Researcher: The target is an ASPIC/UnbV domain-containing protein from an Acidobacteriota bacterium: MNGPAYLLRNDGGNADHWMEIKTVGRESNRDGIGARVEVRTGAERQIDEVRSGGSYLSQNDLRLHFGLGSHVMVDEVTLRWPSGRVDRLRKVPANRLIIVEEGKGLVRAQP

The starting nanobody, numbered sequentially: QVQLQESGGGLEQAGDSLRLSCAASGLTISNYDMGWFRQAPGKEREFVAYINSNGRYAYYTNSVKGRFTISRDNAKNTVYLQMNSLKPEDTAVYYCARYNLVADIESEENVDYWGQGTQVTVSS

Structure prediction before any mutation:
Amino acid sequence: MNGPAYLLRNDGGNADHWMEIKTVGRESNRDGIGARVEVRTGAERQIDEVRSGGSYLSQNDLRLHFGLGSHVMVDEVTLRWPSGRVDRLRKVPANRLIIVEEGKGLVRAQP
Amino acid sequence: QVQLQESGGGLEQAGDSLRLSCAASGLTISNYDMGWFRQAPGKEREFVAYINSNGRYAYYTNSVKGRFTISRDNAKNTVYLQMNSLKPEDTAVYYCARYNLVADIESEENVDYWGQGTQVTVSS
Repeated sequence: MNGPAYLLRNDGGNADHWMEIKTVGRESNRDGIGARVEVRTGAERQIDEVRSGGSYLSQNDLRLHFGLGSHVMVDEVTLRWPSGRVDRLRKVPANRLIIVEEGKGLVRAQP
Repeated sequence: QVQLQESGGGLEQAGDSLRLSCAASGLTISNYDMGWFRQAPGKEREFVAYINSNGRYAYYTNSVKGRFTISRDNAKNTVYLQMNSLKPEDTAVYYCARYNLVADIESEENVDYWGQGTQVTVSS
């Protein structure tokens, strides 16, 4: 599966690092559908958008997945919400689900 | 009594090695990410090293990469910092830290427990 132009995906490589991001809207819709999320690792940037998933939908289906290759740390996560708000996280360790709430930033992390 | 207790600090010469230990009592570290910070005289406390809860992944400030190694033994409730090729610039009080929420590991904001600190002095 090919992602956005800046995304390199390794969906079969269990040695590669990863991050999953779940959005929780406040001013925006509760699931954060339409939020654009940019993940920066070194010189690489990856962007994805929270979308409702066609014919079926769950919280797990709304999570964004980023392959991080050899990076154990995300240098910056930028969330651009449908409301227009921008939230930023810095130096977030890889290999976990993070839950980000509009206006509050990181509210939970699950390895 | 809840505490993180560092040990192993001392006076060393440049080029020497030293191993710090951080033993936790009254709290568990096995499900928490851990780190080391340091504070040189007259300076703010700064991040040194981070290790995730199962010990597989570590991250270091640039000035110590390749010289320092963080590790942990969850069965002993202990975190270590192996410091090789010591430099006078490494002179500081070293603090063990437990993160409560892991965002911005270089910031003290997400640390919920600090050790008392152990002095490392490196002479030329």

Modeller: All structures and outcomes here are computed, with effects judged by comparing predicted interfaces rather than by measurement.

Researcher: What do N54D and V102A do? The binder's Asn54, in CDR2, has no stable contact, while its Val102, in CDR3, rests on target Pro93.

Modeller: The modelled interface improves, and both mutations carry forward. The binder shifts, with Ala102 still against Pro93 and Asp54 making no lasting contact. A smaller residue at 102 may let the loop settle, though neither mutation is isolated.

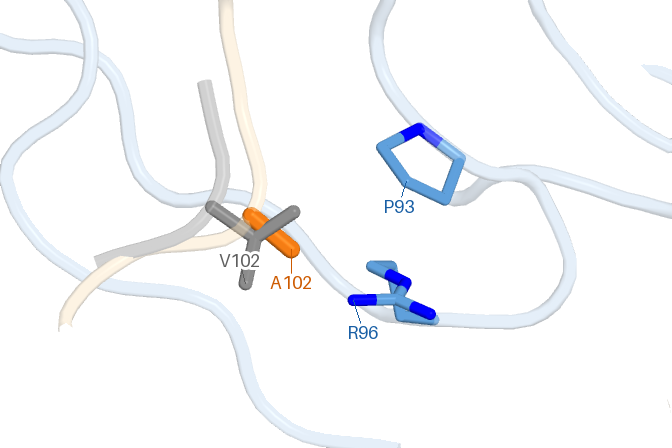
V102A near target Pro93 and Arg96 (blue), with the old side chain gray, the new one orange, and the old binder overlaid on the new pose. These views use one predicted model apiece and draw its polar contacts as dashes; the text follows the consensus of the predictions, so the two can differ.

Researcher: And Y50V with I105Y? Binder Tyr50 in CDR2 and Ile105 in CDR3 both touch target Met73 and Pro93, and Tyr50 hydrogen-bonds to Arg96.

Modeller: Predicted affinity is much lower, and no reliable binding position emerges. Valine may leave a gap over this hydrophobic patch, or tyrosine may crowd it.

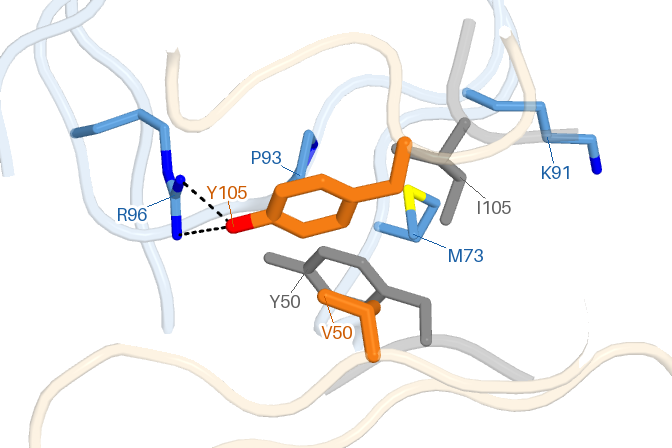
I105Y and Y50V with target Met73, Lys91, Pro93 and Arg96.

Researcher: What about L101F and D104Q in CDR3? Leu101 grazes target residues Leu106 to Ala109, and Asp104 makes backbone-to-backbone hydrogen bonds with target Arg90 and Lys91.

Modeller: This variant is far superior by the score and becomes the best design so far. In a shifted pose, Phe101 lies against target Ala109 and Pro111, with a backbone hydrogen bond to Arg96. Gln104 contacts Leu89 and Arg90 and hydrogen-bonds to the latter's backbone. Binder Ile105 now pairs with Lys91's backbone and Ala102 reaches Arg108, although Tyr50 loses its bond to Arg96. The broad ring and longer amide plausibly fit the target's strands better, but their contributions cannot be separated.

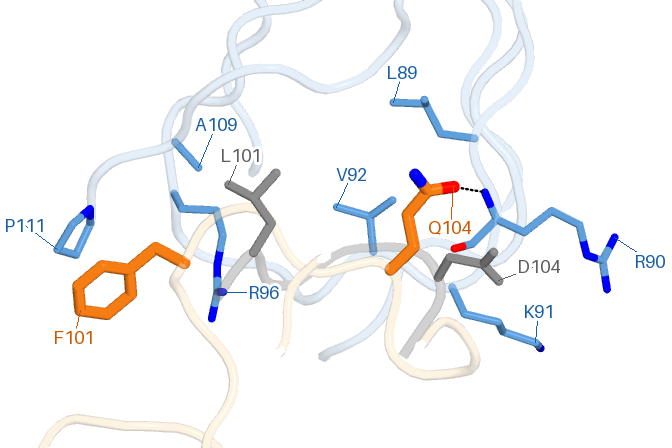
D104Q and L101F with target Leu89, Arg90, Lys91, Arg96, Ala109 and Pro111.

Researcher: How do Y59L and A102L fare? Binder Tyr59, in CDR2, leans on target Lys91, and Ala102 meets target Leu106 and Arg108.

Modeller: They are predicted to be very damaging, leaving the binder's placement uncertain. Leucine may be too bulky at 102, or a poor substitute for the ring at 59.

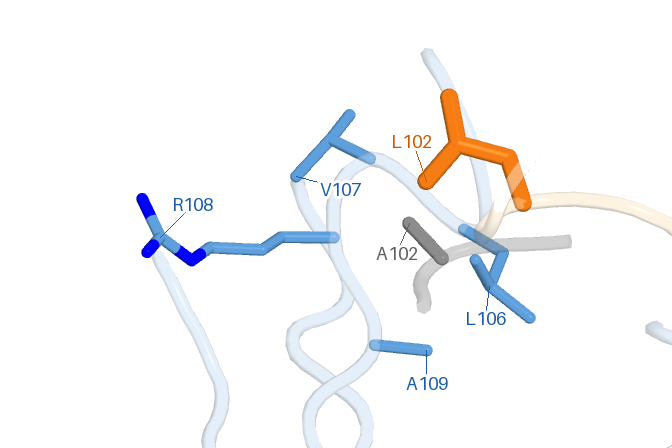
A102L beside target Leu106, Val107, Arg108 and Ala109.

Researcher: And Y50L with F101W? Binder Tyr50 covers target Met73 and Pro93, while Phe101 engages Arg96, Ala109 and Pro111.

Modeller: The modelled interface deteriorates sharply, with no dependable pose. Losing the ring at 50 could explain it, as could tryptophan's extra bulk.

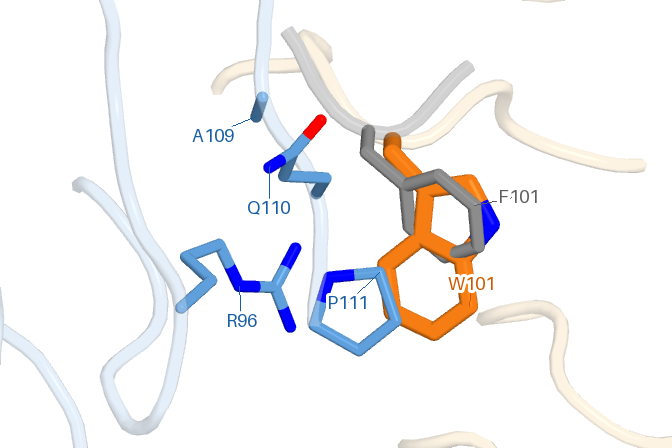
F101W with target Arg96, Ala109, Gln110 and Pro111.

Researcher: Next are F101Y and I105L. Binder Phe101 has those same partners, and Ile105 sits against target Met73, Lys91 and Pro93.

Modeller: The pair is far inferior by the score. Both new residues keep their predecessors' contacts, while target Met73 loses binder Tyr50 and Tyr57 and gains Tyr59. These contacts do not readily explain so large a drop.

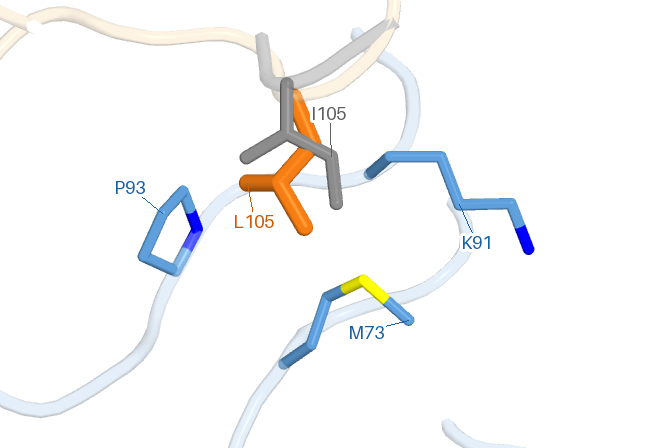
I105L with target Met73, Lys91 and Pro93.

Researcher: What happens with Y50K and F101L? These replace the binder's rings on target Met73 and Pro93 and on Ala109 and Pro111.

Modeller: Predicted affinity is far lower, and the binder finds no convincing position. Lysine puts a positive charge on a hydrophobic patch near target Arg96, and leucine reverses part of an earlier favorable pair. Either could hurt.

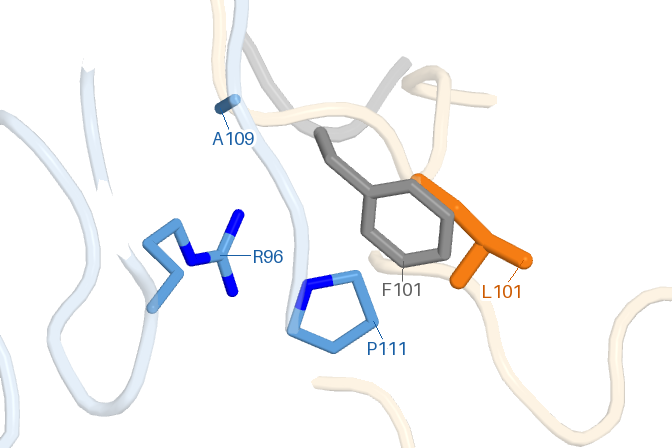
F101L overlaid on the earlier pose, with target Arg96, Ala109 and Pro111.

Researcher: And D33W with E106Y? Binder Asp33, in CDR1, forms a salt bridge with target Arg96, and Glu106, in CDR3, touches target Lys91.

Modeller: The variant is predicted to be severely damaging, and its pose is unresolved. Both mutations remove a negative charge beside a positive target residue, a likely cost.

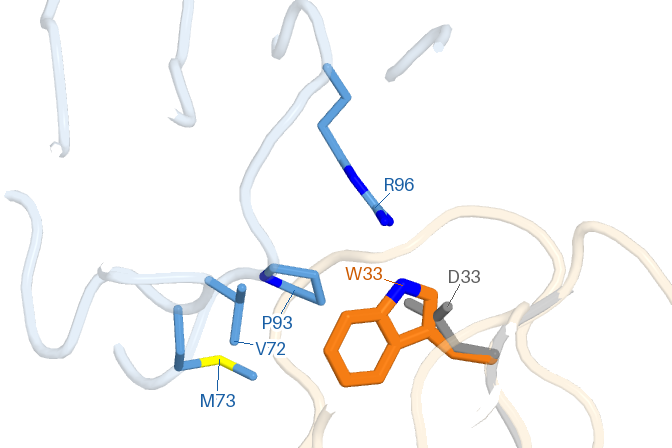
D33W overlaid on the earlier pose, with target Val72, Met73, Pro93 and Arg96.

Researcher: What of D33Y and F101Y? Both binder positions engage target Arg96, Asp33 through its charge and Phe101 through its backbone.

Modeller: The modelled interface deteriorates greatly, and no trustworthy arrangement appears. Tyrosine cannot form the salt bridge, which makes position 33 a natural suspect.

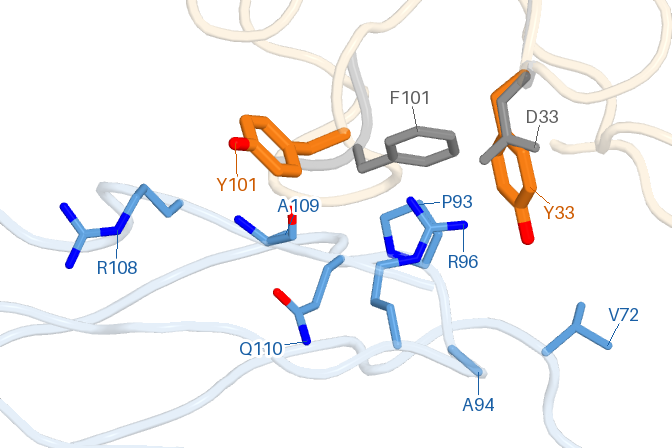
F101Y and D33Y overlaid on the earlier pose, with target Val72, Pro93, Arg96, Arg108 and Ala109.

Researcher: And Y59F with F101Y? Binder Tyr59 rests on target Lys91, and Phe101 on Ala109 and Pro111.

Modeller: They are predicted to be tolerated, with essentially no change, so the best design so far stays. Phe59 only brushes Lys91, while Tyr101 preserves phenylalanine's contacts. Unless the effects cancel, the earlier losses with F101Y probably owe more to I105L and D33Y.

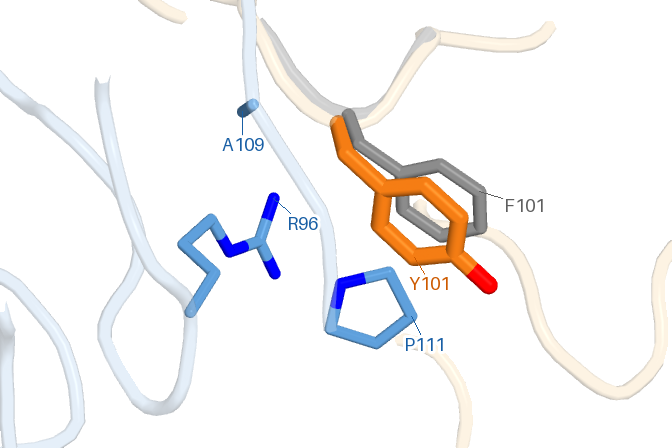
F101Y with target Arg96, Ala109 and Pro111.

Researcher: How about R56S and A103V? Binder Arg56, in CDR2, has no persistent contact, and Ala103, in CDR3, skims target Lys91, Val92, Pro93 and Leu106.

Modeller: Predicted affinity is higher, and both mutations carry forward. Val103 settles against Pro93, Ser56 makes no steady contact, and binder Tyr50 and Tyr57 leave target Met73. Valine may fill a small hydrophobic space, but removing a positive charge near this basic surface could also help.

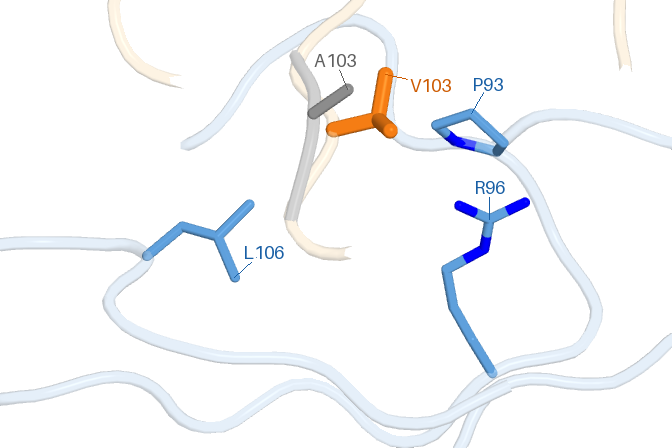
A103V with target Pro93, Arg96 and Leu106.

Researcher: Then V103I and Q104M? Binder Val103 touches target Pro93, while Gln104 now contacts target Leu89 and Leu106 and hydrogen-bonds to Arg90's backbone.

Modeller: By the score, this is far inferior. Ile103 still meets Pro93 and Met104 keeps both leucines, but the hydrogen bond disappears. That loss may matter, as may isoleucine's added size.

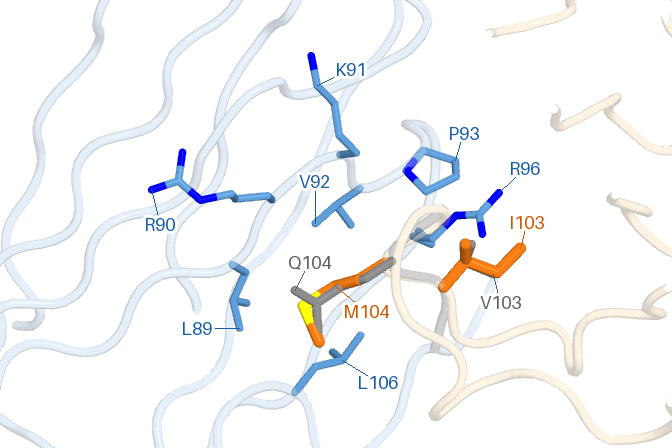
Q104M and V103I with target Leu89, Arg90, Pro93 and Leu106.

Researcher: What about A102M and V103Y? Binder Ala102 lies against target Leu106 and Arg108, and Val103 against Pro93.

Modeller: The modelled interface deteriorates substantially. Tyr103 moves to target Leu106 and Ala109, and Met102 takes over Phe101's backbone bond to Arg96. Binder Glu106 gains a salt bridge with Arg90, but Asp33 loses its own and Tyr50 leaves Pro93. The larger side chains seem to displace the loop.

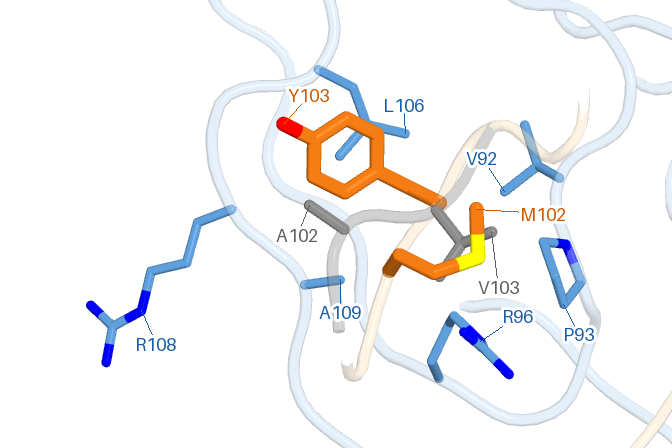
V103Y and A102M with target Pro93, Arg96, Leu106, Arg108 and Ala109.

Researcher: And Y59D with F101E? Binder Tyr59 now touches target Met73 and Lys91, while Phe101 engages Arg96, Ala109 and Pro111.

Modeller: Predicted affinity is lower. Asp59 forms a salt bridge with Lys91, but Glu101 only grazes phenylalanine's partners. Complementary charge apparently does not repay the lost aromatic packing.

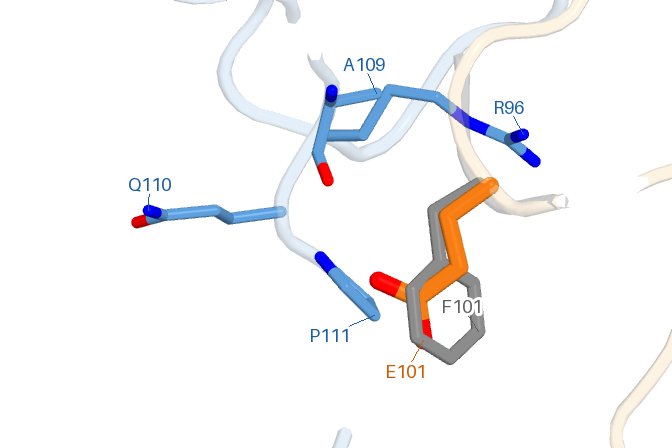
F101E with target Arg96, Ala109, Gln110 and Pro111.

Researcher: How do Y50M and V103I compare? Binder Tyr50 and Val103 both press against target Pro93.

Modeller: They are predicted to be highly damaging. Ile103 keeps that contact, but Met50 scarcely reaches the proline. A flat ring probably suits it better, although V103I appears in both this and an earlier large loss.

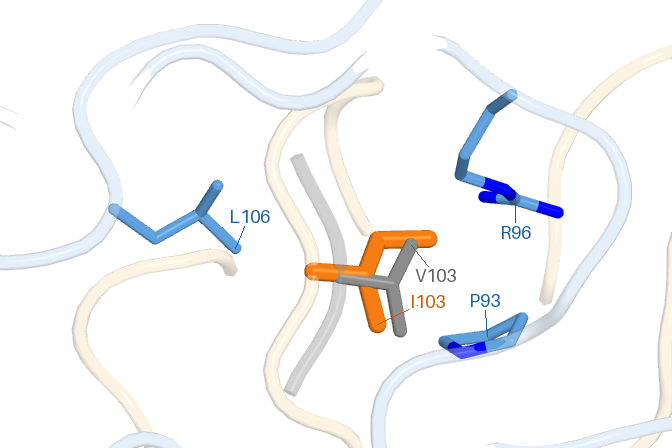
V103I with target Pro93, Arg96 and Leu106.

Researcher: And D33Y with E106L? Binder Asp33 pairs with target Arg96, and Glu106 rests against Lys91.

Modeller: The variant is far inferior by the score and cannot be placed with confidence. Every variant replacing Asp33 behaves this way, which suggests its salt bridge matters, though each carries another mutation.

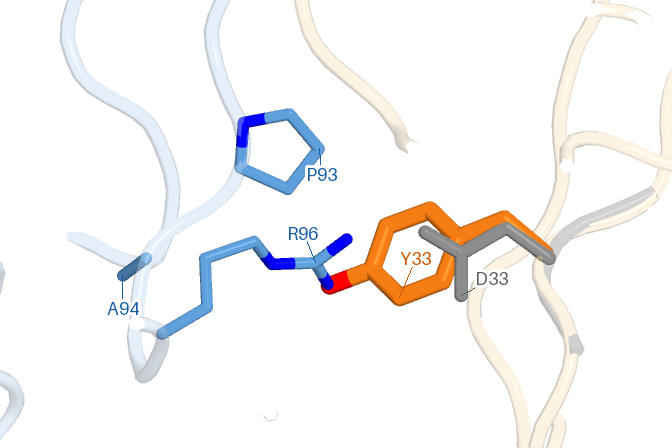
D33Y overlaid on the earlier pose, with target Pro93, Ala94 and Arg96.

Researcher: What do Y59N and I105F give? Binder Tyr59 and Ile105 share target Met73 and Lys91, and Ile105 also touches Pro93 and bonds to Lys91's backbone.

Modeller: Predicted affinity is much lower, with no settled pose. Asparagine offers less packing surface, and phenylalanine may not fit a site where even leucine accompanies a large loss.

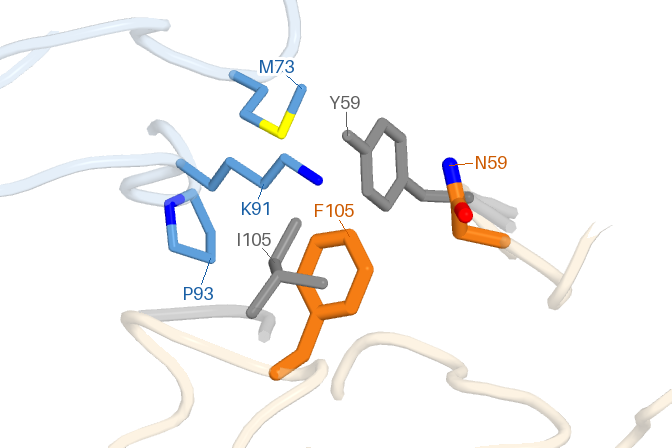
I105F and Y59N with target Met73, Lys91 and Pro93.

Researcher: And A102L with V103L? Binder Ala102 touches target Leu106 and Arg108, and Val103 touches Pro93.

Modeller: The modelled interface deteriorates severely, leaving the binding position in doubt. This stretch of CDR3 probably lies too close to the target for the extra bulk.

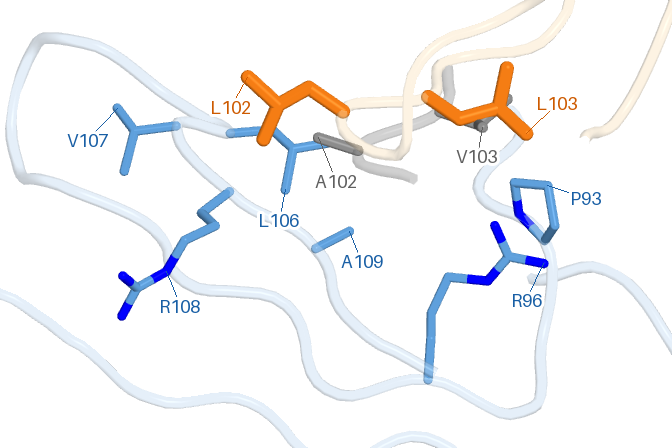
A102L and V103L with target Pro93, Arg96, Leu106 and Arg108.

Researcher: What about Y57K and E106F? Binder Tyr57, in CDR2, contacts target Val72, and Glu106 contacts Lys91.

Modeller: The pair is predicted to be very damaging, and no credible pose results. Both mutations make the binder more positive against a basic surface, and lysine is a poor match for valine, so either may contribute.

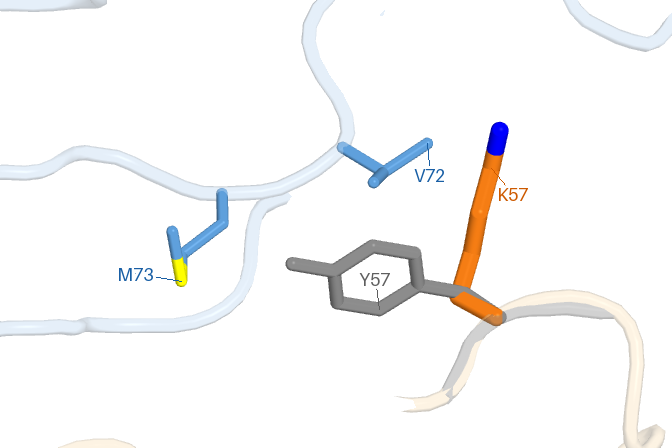
Y57K overlaid on the earlier pose, with target Val72 and Met73.

Researcher: Which design is best overall?

Modeller: The one carrying N54D, R56S, L101F, V102A, A103V and D104Q. It is far superior to the start by the score, and its interface is confidently predicted: QVQLQESGGGLEQAGDSLRLSCAASGLTISNYDMGWFRQAPGKEREFVAYINSDGSYAYYTNSVKGRFTISRDNAKNTVYLQMNSLKPEDTAVYYCARYNFAVQIESEENVDYWGQGTQVTVSS

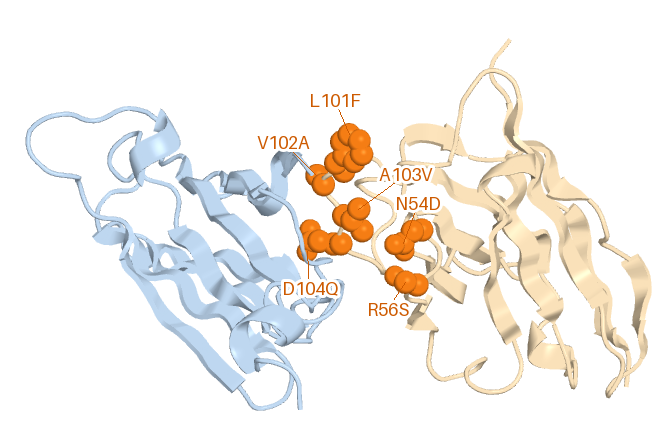
The final complex, with the target pale blue, the binder pale orange and the changed side chains as orange spheres.

Researcher: What does this target want from a binder?

Modeller: The predictions favor a closely fitted CDR3. That means phenylalanine, or probably tyrosine, at 101 against target Ala109 and Pro111, a small alanine at 102 by Leu106 and Arg108, and valine at 103 on Pro93. Gln104 offers a hydrogen bond to Arg90's backbone, while Ile105 covers Met73 and Pro93 and pairs with Lys91's backbone.

Around that loop, they favor aromatic rings at binder positions 50, 57 and 59, over target Pro93, Val72, and Met73 with Lys91, respectively. They also favor acidic binder residues facing basic ones, Asp33 at Arg96 and Glu106 at Lys91.

Avoid enlarging 102 or 103 further, replacing Ile105, removing those acids, or trading the rings for aliphatic or charged side chains. Because the mutations come in pairs, each single-position preference remains an inference.